# Changes to a nanobody against a Mucilaginibacter monooxygenase

The target is an antibiotic biosynthesis monooxygenase from Mucilaginibacter.

Target sequence: MSISVVASLECRRDAGNVLSAELRKLVIASQKEDGCINCQVYQSQDQPSHFFIEEEWADDAMLKKHRQTRHYKYFTHILPALLNHPADVKVHKRLN

Starting nanobody, numbered sequentially along the chain: EVQLVESGGGLVQAGGSLRLSCVASGITLSGNLLAWYRQPPGNERDWVATIYSSRTNYADSVKGRFTVSRDNAKNTLYLQMNSLEPEDTATYYCWDSTAEIWGQGTLVTVSS

This is the structural model for those sequences.
Amino acid sequence: MSISVVASLECRRDAGNVLSAELRKLVIASQKEDGCINCQVYQSQDQPSHFFIEEEWADDAMLKKHRQTRHYKYFTHILPALLNHPADVKVHKRLN
Amino acid sequence: EVQLVESGGGLVQAGGSLRLSCVASGITLSGNLLAWYRQPPGNERDWVATIYSSRTNYADSVKGRFTVSRDNAKNTLYLQMNSLEPEDTATYYCWDSTAEIWGQGTLVTVSS
Repeated sequence: MSISVVASLECRRDAGNVLSAELRKLVIASQKEDGCINCQVYQSQDQPSHFFIEEEWADDAMLKKHRQTRHYKYFTHILPALLNHPADVKVHKRLN
Repeated sequence: EVQLVESGGGLVQAGGSLRLSCVASGITLSGNLLAWYRQPPGNERDWVATIYSSRTNYADSVKGRFTVSRDNAKNTLYLQMNSLEPEDTATYYCWDSTAEIWGQGTLVTVSS
């Protein structure tokens, strides 16, 4: 059963371009992983400081492997410097 | 040519201090997302600290002992390392995430 992850991010006002660049790097690397069904990142048009990540992984084991990769760990290390508060990360089962 | 060059490593007794420098040429560090990493002998590179603008965050193992800072006029990133322990022994690298380049590294050896 696939696993869906949605993360909401609110960056500092001056960090939007940098966060966008880091998110693109994360997505490109994540899309190359076995078990990545989908990985997309979005920036709100109305609130440019707001971003969200939408991911789908083949199963829990693949999500766990993703979280052990160098690109994921790197992203978690730099992210607190760019955000107003910790990211809101929610894991879901896909219903359809 | 774009280059990051670390310096300031050496041999130090446990409890001692060192200040590492990372000087950039061919790029400007101001406004970039910068980090320090270290590679202990026989191990993978581990994250140490990140700085963006005036915001910093640190690995738990170095919090309270290490301080990252930047001097934009000198185009230099610093790592002040206090209360050094033998487990801090590693080659230290600076990383510019915006430019996507690594420095060559500087060796720090902490003797007991």

All structures and binding effects described here are computed, and none has been measured.

## N to I at position 57

By the model's reckoning, this candidate is a stronger binder than its parent, the starting design. In the binder's CDR2, N57 hydrogen-bonds to the backbone of target H77 and rests against target P80. I57 gives up the bond but keeps the packing, suggesting that a nonpolar side chain suits the proline ring better. The candidate becomes the parent.

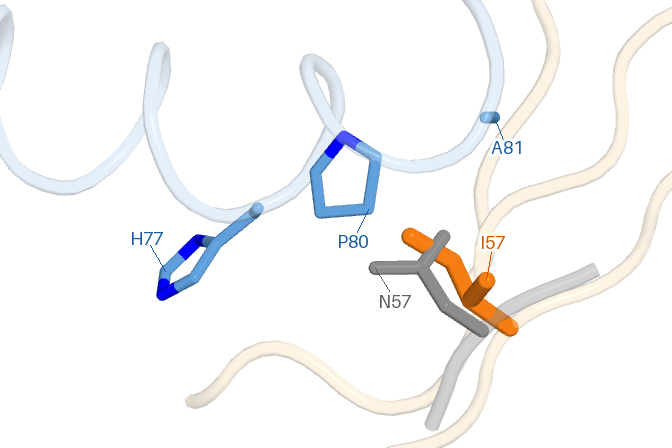
N to I at position 57 near target H77, P80 and A81, with the old side chain gray, the new one orange and target residues blue. Dashes in these pictures mark polar contacts in a single prediction; the description keeps to bonds found in a majority of the models.

## G to D at position 31, S to G at 97, E to H at 100

With these changes, the binder may well bind much less avidly, and it has no reliable pose. In the parent's CDR3, S97 hydrogen-bonds to target E22, K25 and Y74, while E100 forms a salt bridge with K25. G31 in CDR1 only grazes target V18. Disrupting the polar CDR3 contacts could matter, but no change is isolated.

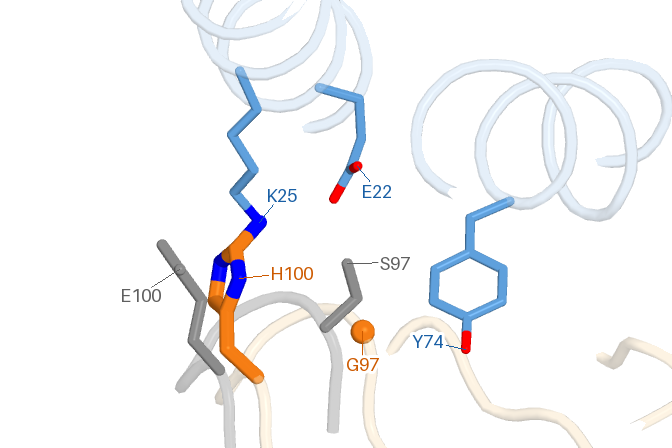
S to G at position 97 and E to H at 100, with target E22, K25 and Y74.

## T to D at position 50

Carrying D50, the binder forms a predicted interaction far weaker than the parent's, with no credible placement. T50 in CDR2 hydrogen-bonds to the backbone of target H77 and packs against I78. Aspartate lacks the donor hydroxyl and probably brings an unpaired charge against this nonpolar neighbor.

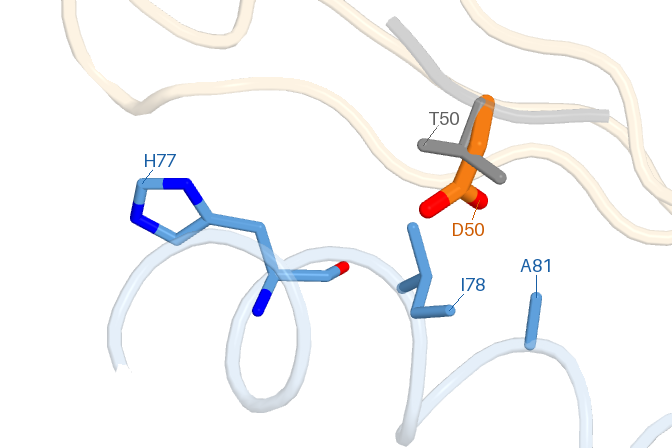
T to D at position 50, with target H77, I78 and A81.

## Y to V at position 52, S to T at 54, R to H at 55

The model rates this CDR2 candidate a much weaker binder than the parent. Binder V52 contacts target V18, A81 and L82, but loses the tyrosine's packing on A15 and its hydrogen bonds to R12 and the D14 backbone. T54 loses a marginal contact with R12. H55 hydrogen-bonds to R12, relieving a close pairing of positive charges, but gives up A81 and the P80 backbone. The lost contacts plausibly outweigh that relief.

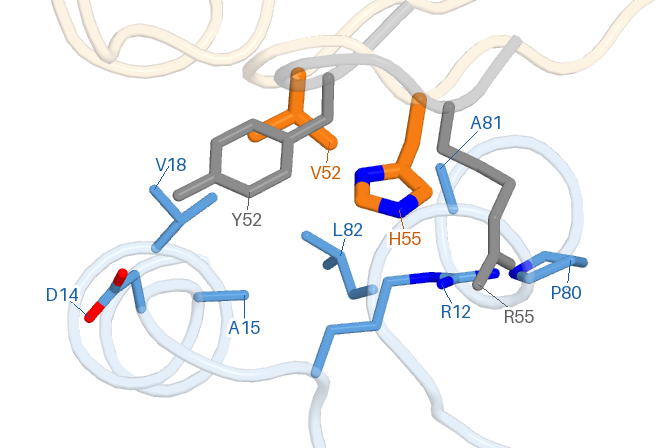
Y to V at position 52 and R to H at 55, with target R12, D14, A15, V18, P80, A81 and L82.

## S to A at position 97

With A97, the binder is expected to bind about as before. The serine's side-chain hydrogen bonds to target E22, K25 and Y74 disappear, as does the bond from binder W95 to Y74, while the backbone of position 97 still bonds to K25. The hydroxyl appears dispensable, perhaps because its bonds only replace those with water. The parent keeps S97.

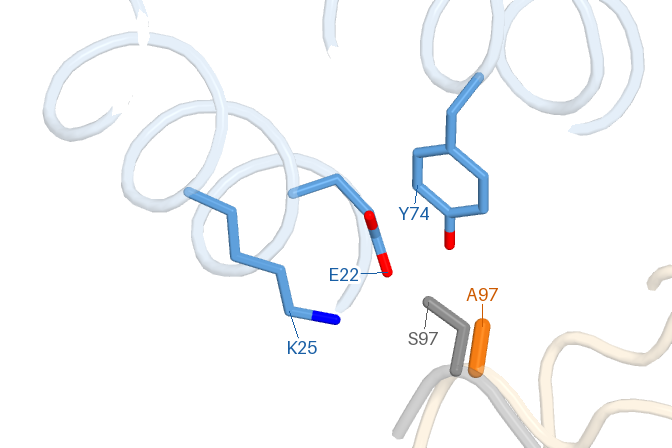
S to A at position 97, with target E22, K25 and Y74.

## Y to E at position 52

Carrying E52, the binder is predicted to interact far more weakly than the parent and finds no dependable pose. The Y52 ring lies on target A15, V18 and L82. Glutamate probably covers this hydrophobic patch poorly, and its charge may be repelled by target D14.

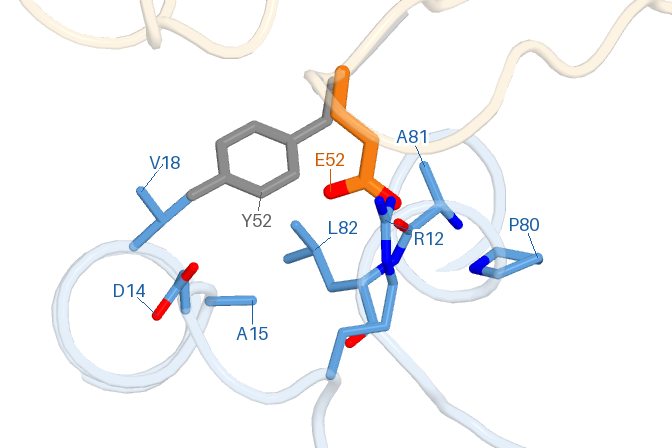
Y to E at position 52, laid onto the parent's pose, with target R12, D14, A15, V18, P80, A81 and L82.

## L to I at position 33, Y to H at 52, I to F at 57

By the model's reckoning, this candidate is a much weaker binder, and its placement is uncertain. The changes alter the packing of CDR1 residue L33 on target V18, E22 and I78, shrink the ring at 52, and add bulk beside target P80. Any of these could spoil the fit.

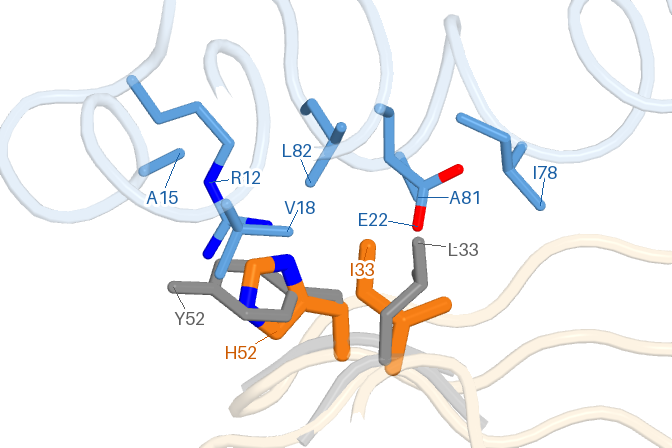
Y to H at position 52 and L to I at 33, laid onto the parent's pose, with target R12, A15, V18, E22, I78, A81 and L82.

## T to V at position 50, S to Q at 54, R to L at 55, S to M at 97

With these changes, the binder may well bind far less avidly, and no trustworthy pose emerges. Binder V50 lacks the hydroxyl that bonds to target H77, L55 lacks the polar group that reaches the P80 backbone, and M97 adds bulk beside E22 and K25. Q54 replaces a residue at the interface edge. Their effects cannot be separated.

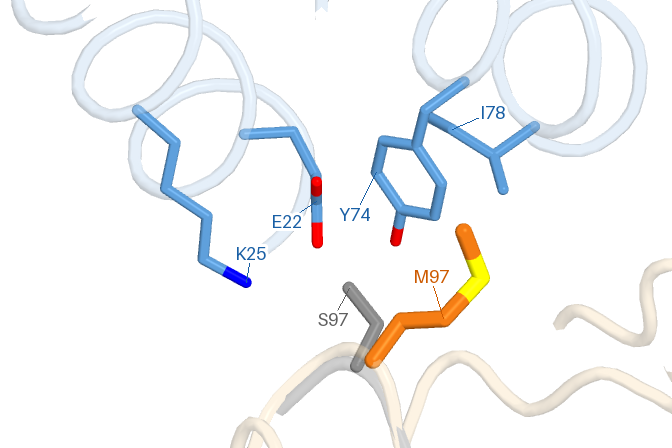
S to M at position 97, laid onto the parent's pose, with target E22, K25, Y74 and I78.

## N to R at position 32, Y to W at 52, S to R at 53

Carrying these changes, the binder forms a stronger modelled interaction than the parent. Binder W52 trades the tyrosine's hydrogen bonds for packing on target D14, while still covering A15 and L82. R53 brushes D14 where serine brushed R12, and position 32 remains without a stable contact. Framework Y37 gains packing on target H77. The broader ring and a positive charge near D14 may both help. This candidate becomes the parent.

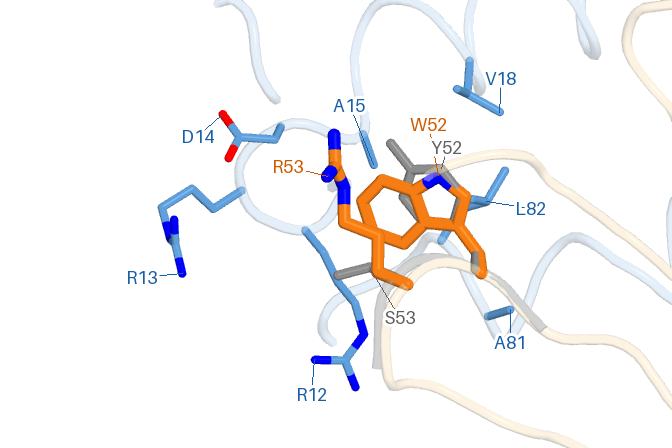
Y to W at position 52 and S to R at 53, with target R12, R13, D14, A15, V18, A81 and L82.

## G to D at position 31, S to D at 54, T to K at 98, E to D at 100

The model rates this candidate a stronger binder than the parent. Binder D31 and D54, like the residues they replace, make no lasting target contact. K98 just reaches target K25, and the shorter D100 loses the salt bridge to it. W52 gains packing on target V18, but the contacts at the changed positions do not explain the improvement. All these changes are carried forward.

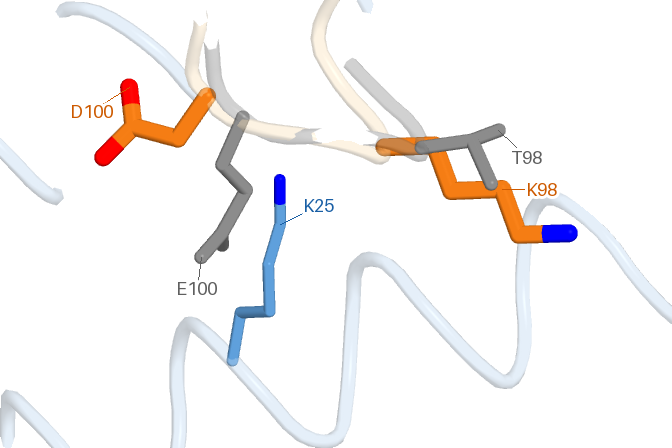
E to D at position 100 and T to K at 98, with target K25.

## S to K at position 30, R to N at 32, W to Y at 52, D to S at 54

With these changes, the binder is expected to bind less avidly than the parent. Binder Y52 regains its bond to the target D14 backbone but no longer packs on that residue, and W95 loses its packing on target Y74. S54 skims R12, while positions 30 and 32 stay out of steady contact. The result fits a preference for tryptophan at 52 without isolating it.

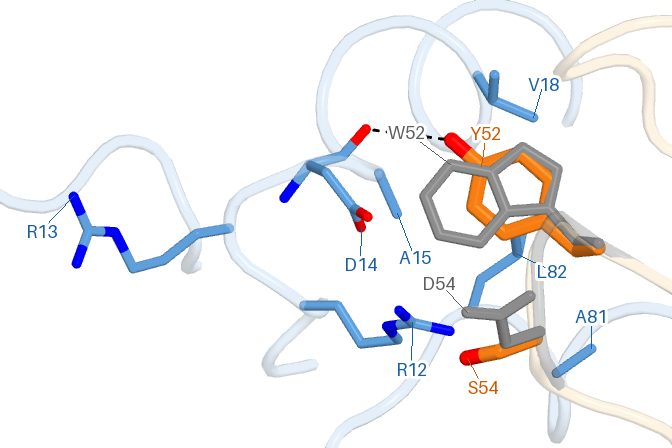
W to Y at position 52 and D to S at 54, with target R12, R13, D14, A15, V18, A81 and L82.

## L to M at position 33, R to Y at 53, I to F at 57, S to H at 97

Carrying these changes, the binder has a far weaker computed interaction and no convincing pose. In the parent, L33 nestles against target V18, E22, I78 and L82, and R53 now forms a salt bridge with D14. The candidate reshapes that packing, removes that positive charge, and places rings beside target P80 and K25, so several causes are possible.

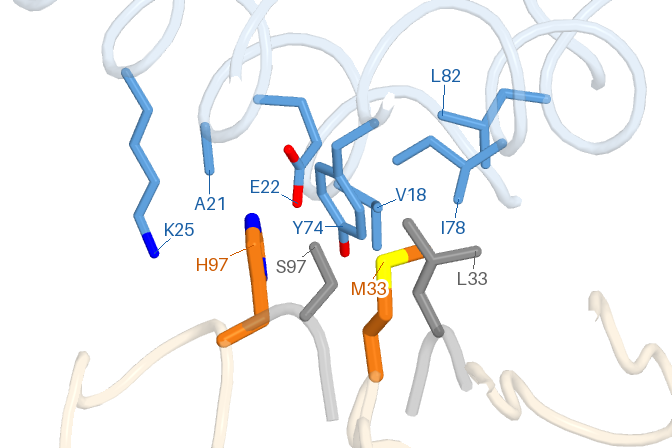
L to M at position 33 and S to H at 97, with target V18, A21, E22, K25, Y74, I78 and L82.

## T to Q at position 50, S to Y at 97, K to E at 98

By the model's reckoning, this candidate is a much weaker binder, with an unresolved placement. Larger residues replace binder T50, which bonds to target H77, and S97, which bonds to E22 and K25. Crowding is plausible at either site, although the charge reversal at 98, on the fringe of K25, may also contribute.

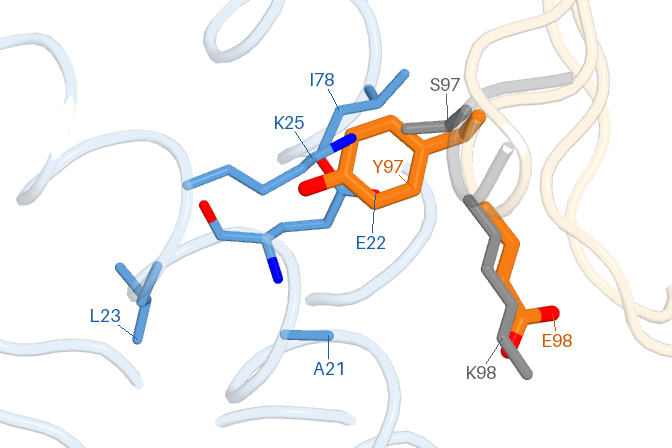
S to Y at position 97 and K to E at 98, laid onto the parent's pose, with target A21, E22, L23, K25 and I78.

## I to K at position 57

With K57, the binder may well bind much as before. Lysine packs on target P80 and A81 as isoleucine does, presumably through its hydrocarbon stem. Elsewhere, binder R53 approaches the like-charged target R12, and L33 loses contact with V18. The parent keeps I57.

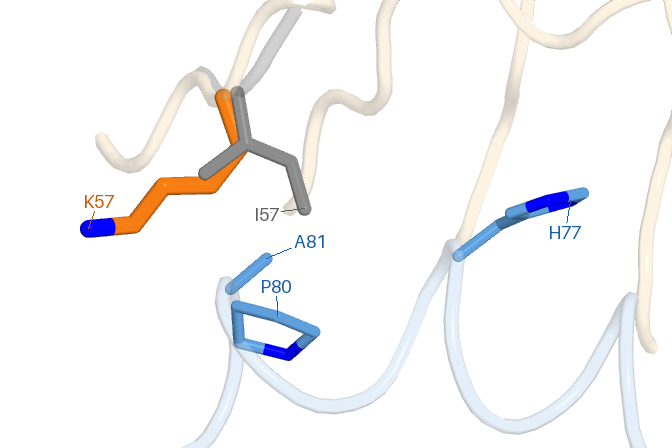
I to K at position 57, with target H77, P80 and A81.

## S to K at position 97

Carrying K97, the binder forms a weaker predicted interaction than the parent. Lysine gains a salt bridge with target E22, and binder W52 gains packing on R12. However, K97 sits close to positively charged target K25 and loses the serine's hydrogen bonds, including the backbone bond that alanine retained. That loss and the repulsion probably outweigh the gains.

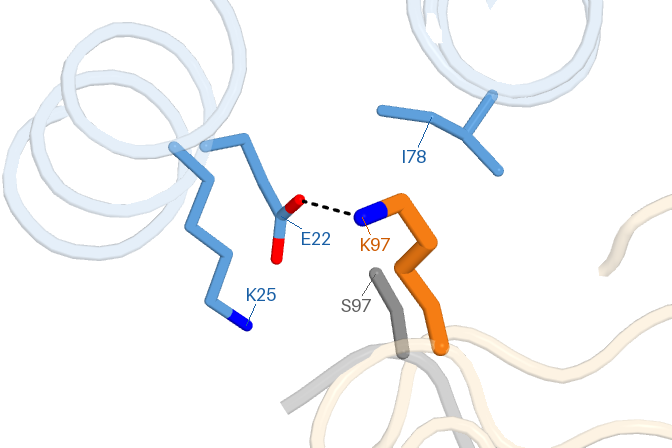
S to K at position 97, with target E22, K25 and I78.

## T to S at position 50

The model rates the S50 candidate about as good a binder as the parent. Serine preserves both the hydrogen bond to the target H77 backbone and the packing on I78, so threonine's methyl group seems to add little. The parent keeps T50.

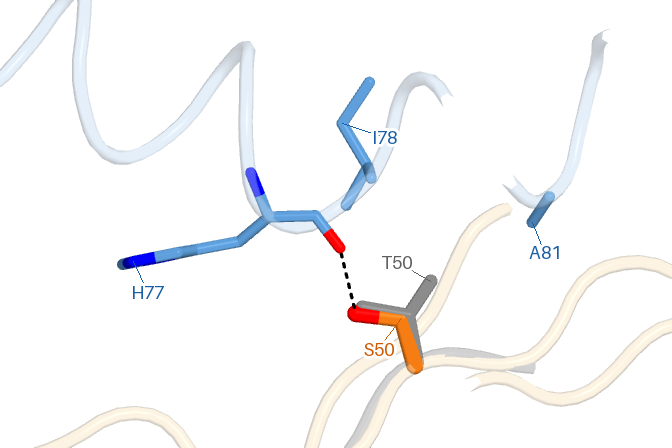
T to S at position 50, with target H77, I78 and A81.

## The resulting design

The best design overall is the tenth candidate, which differs from the start by carrying D31, R32, W52, R53, D54, I57, K98 and D100. It is predicted to bind far more strongly, with a confidently modelled interface.

Final sequence: EVQLVESGGGLVQAGGSLRLSCVASGITLSDRLLAWYRQPPGNERDWVATIWRDRTIYADSVKGRFTVSRDNAKNTLYLQMNSLEPEDTATYYCWDSKADIWGQGTLVTVSS

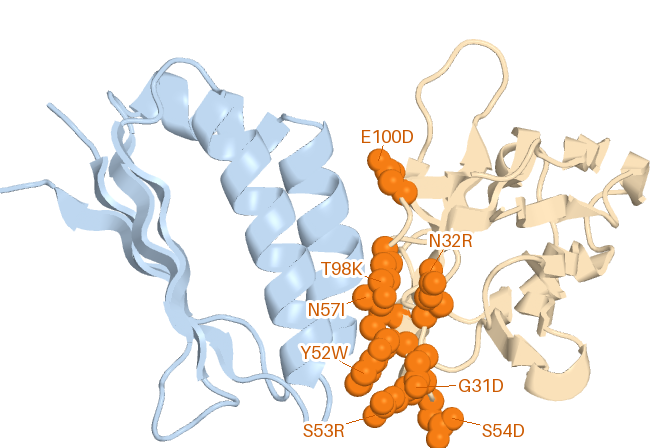
The final complex, with the target pale blue, the binder pale orange and side chains that differ from the start as orange spheres.

## What the target wants from a binder

The predictions favor a large aromatic residue at binder position 52, covering target A15, V18 and L82. The best design uses tryptophan, with R53 paired to target D14. Position 57 suits a hydrocarbon surface against P80 and A81, from isoleucine or lysine. Position 50 suits a small hydroxyl side chain, threonine or serine, bonded to the H77 backbone.

Position 97 favors a small residue, serine or alanine, whose backbone can bond to target K25. Binder L33 packs against V18, E22, I78 and L82, R55 lies against R12, and Y37, W47, W95 and W102 cover Y74 and H77, though none of these is tested alone.

The predictions argue against aspartate at 50, glutamate at 52 and lysine at 97. Other bulky residues at 97 and phenylalanine at 57 also warrant caution, although they appear only in combination with other changes.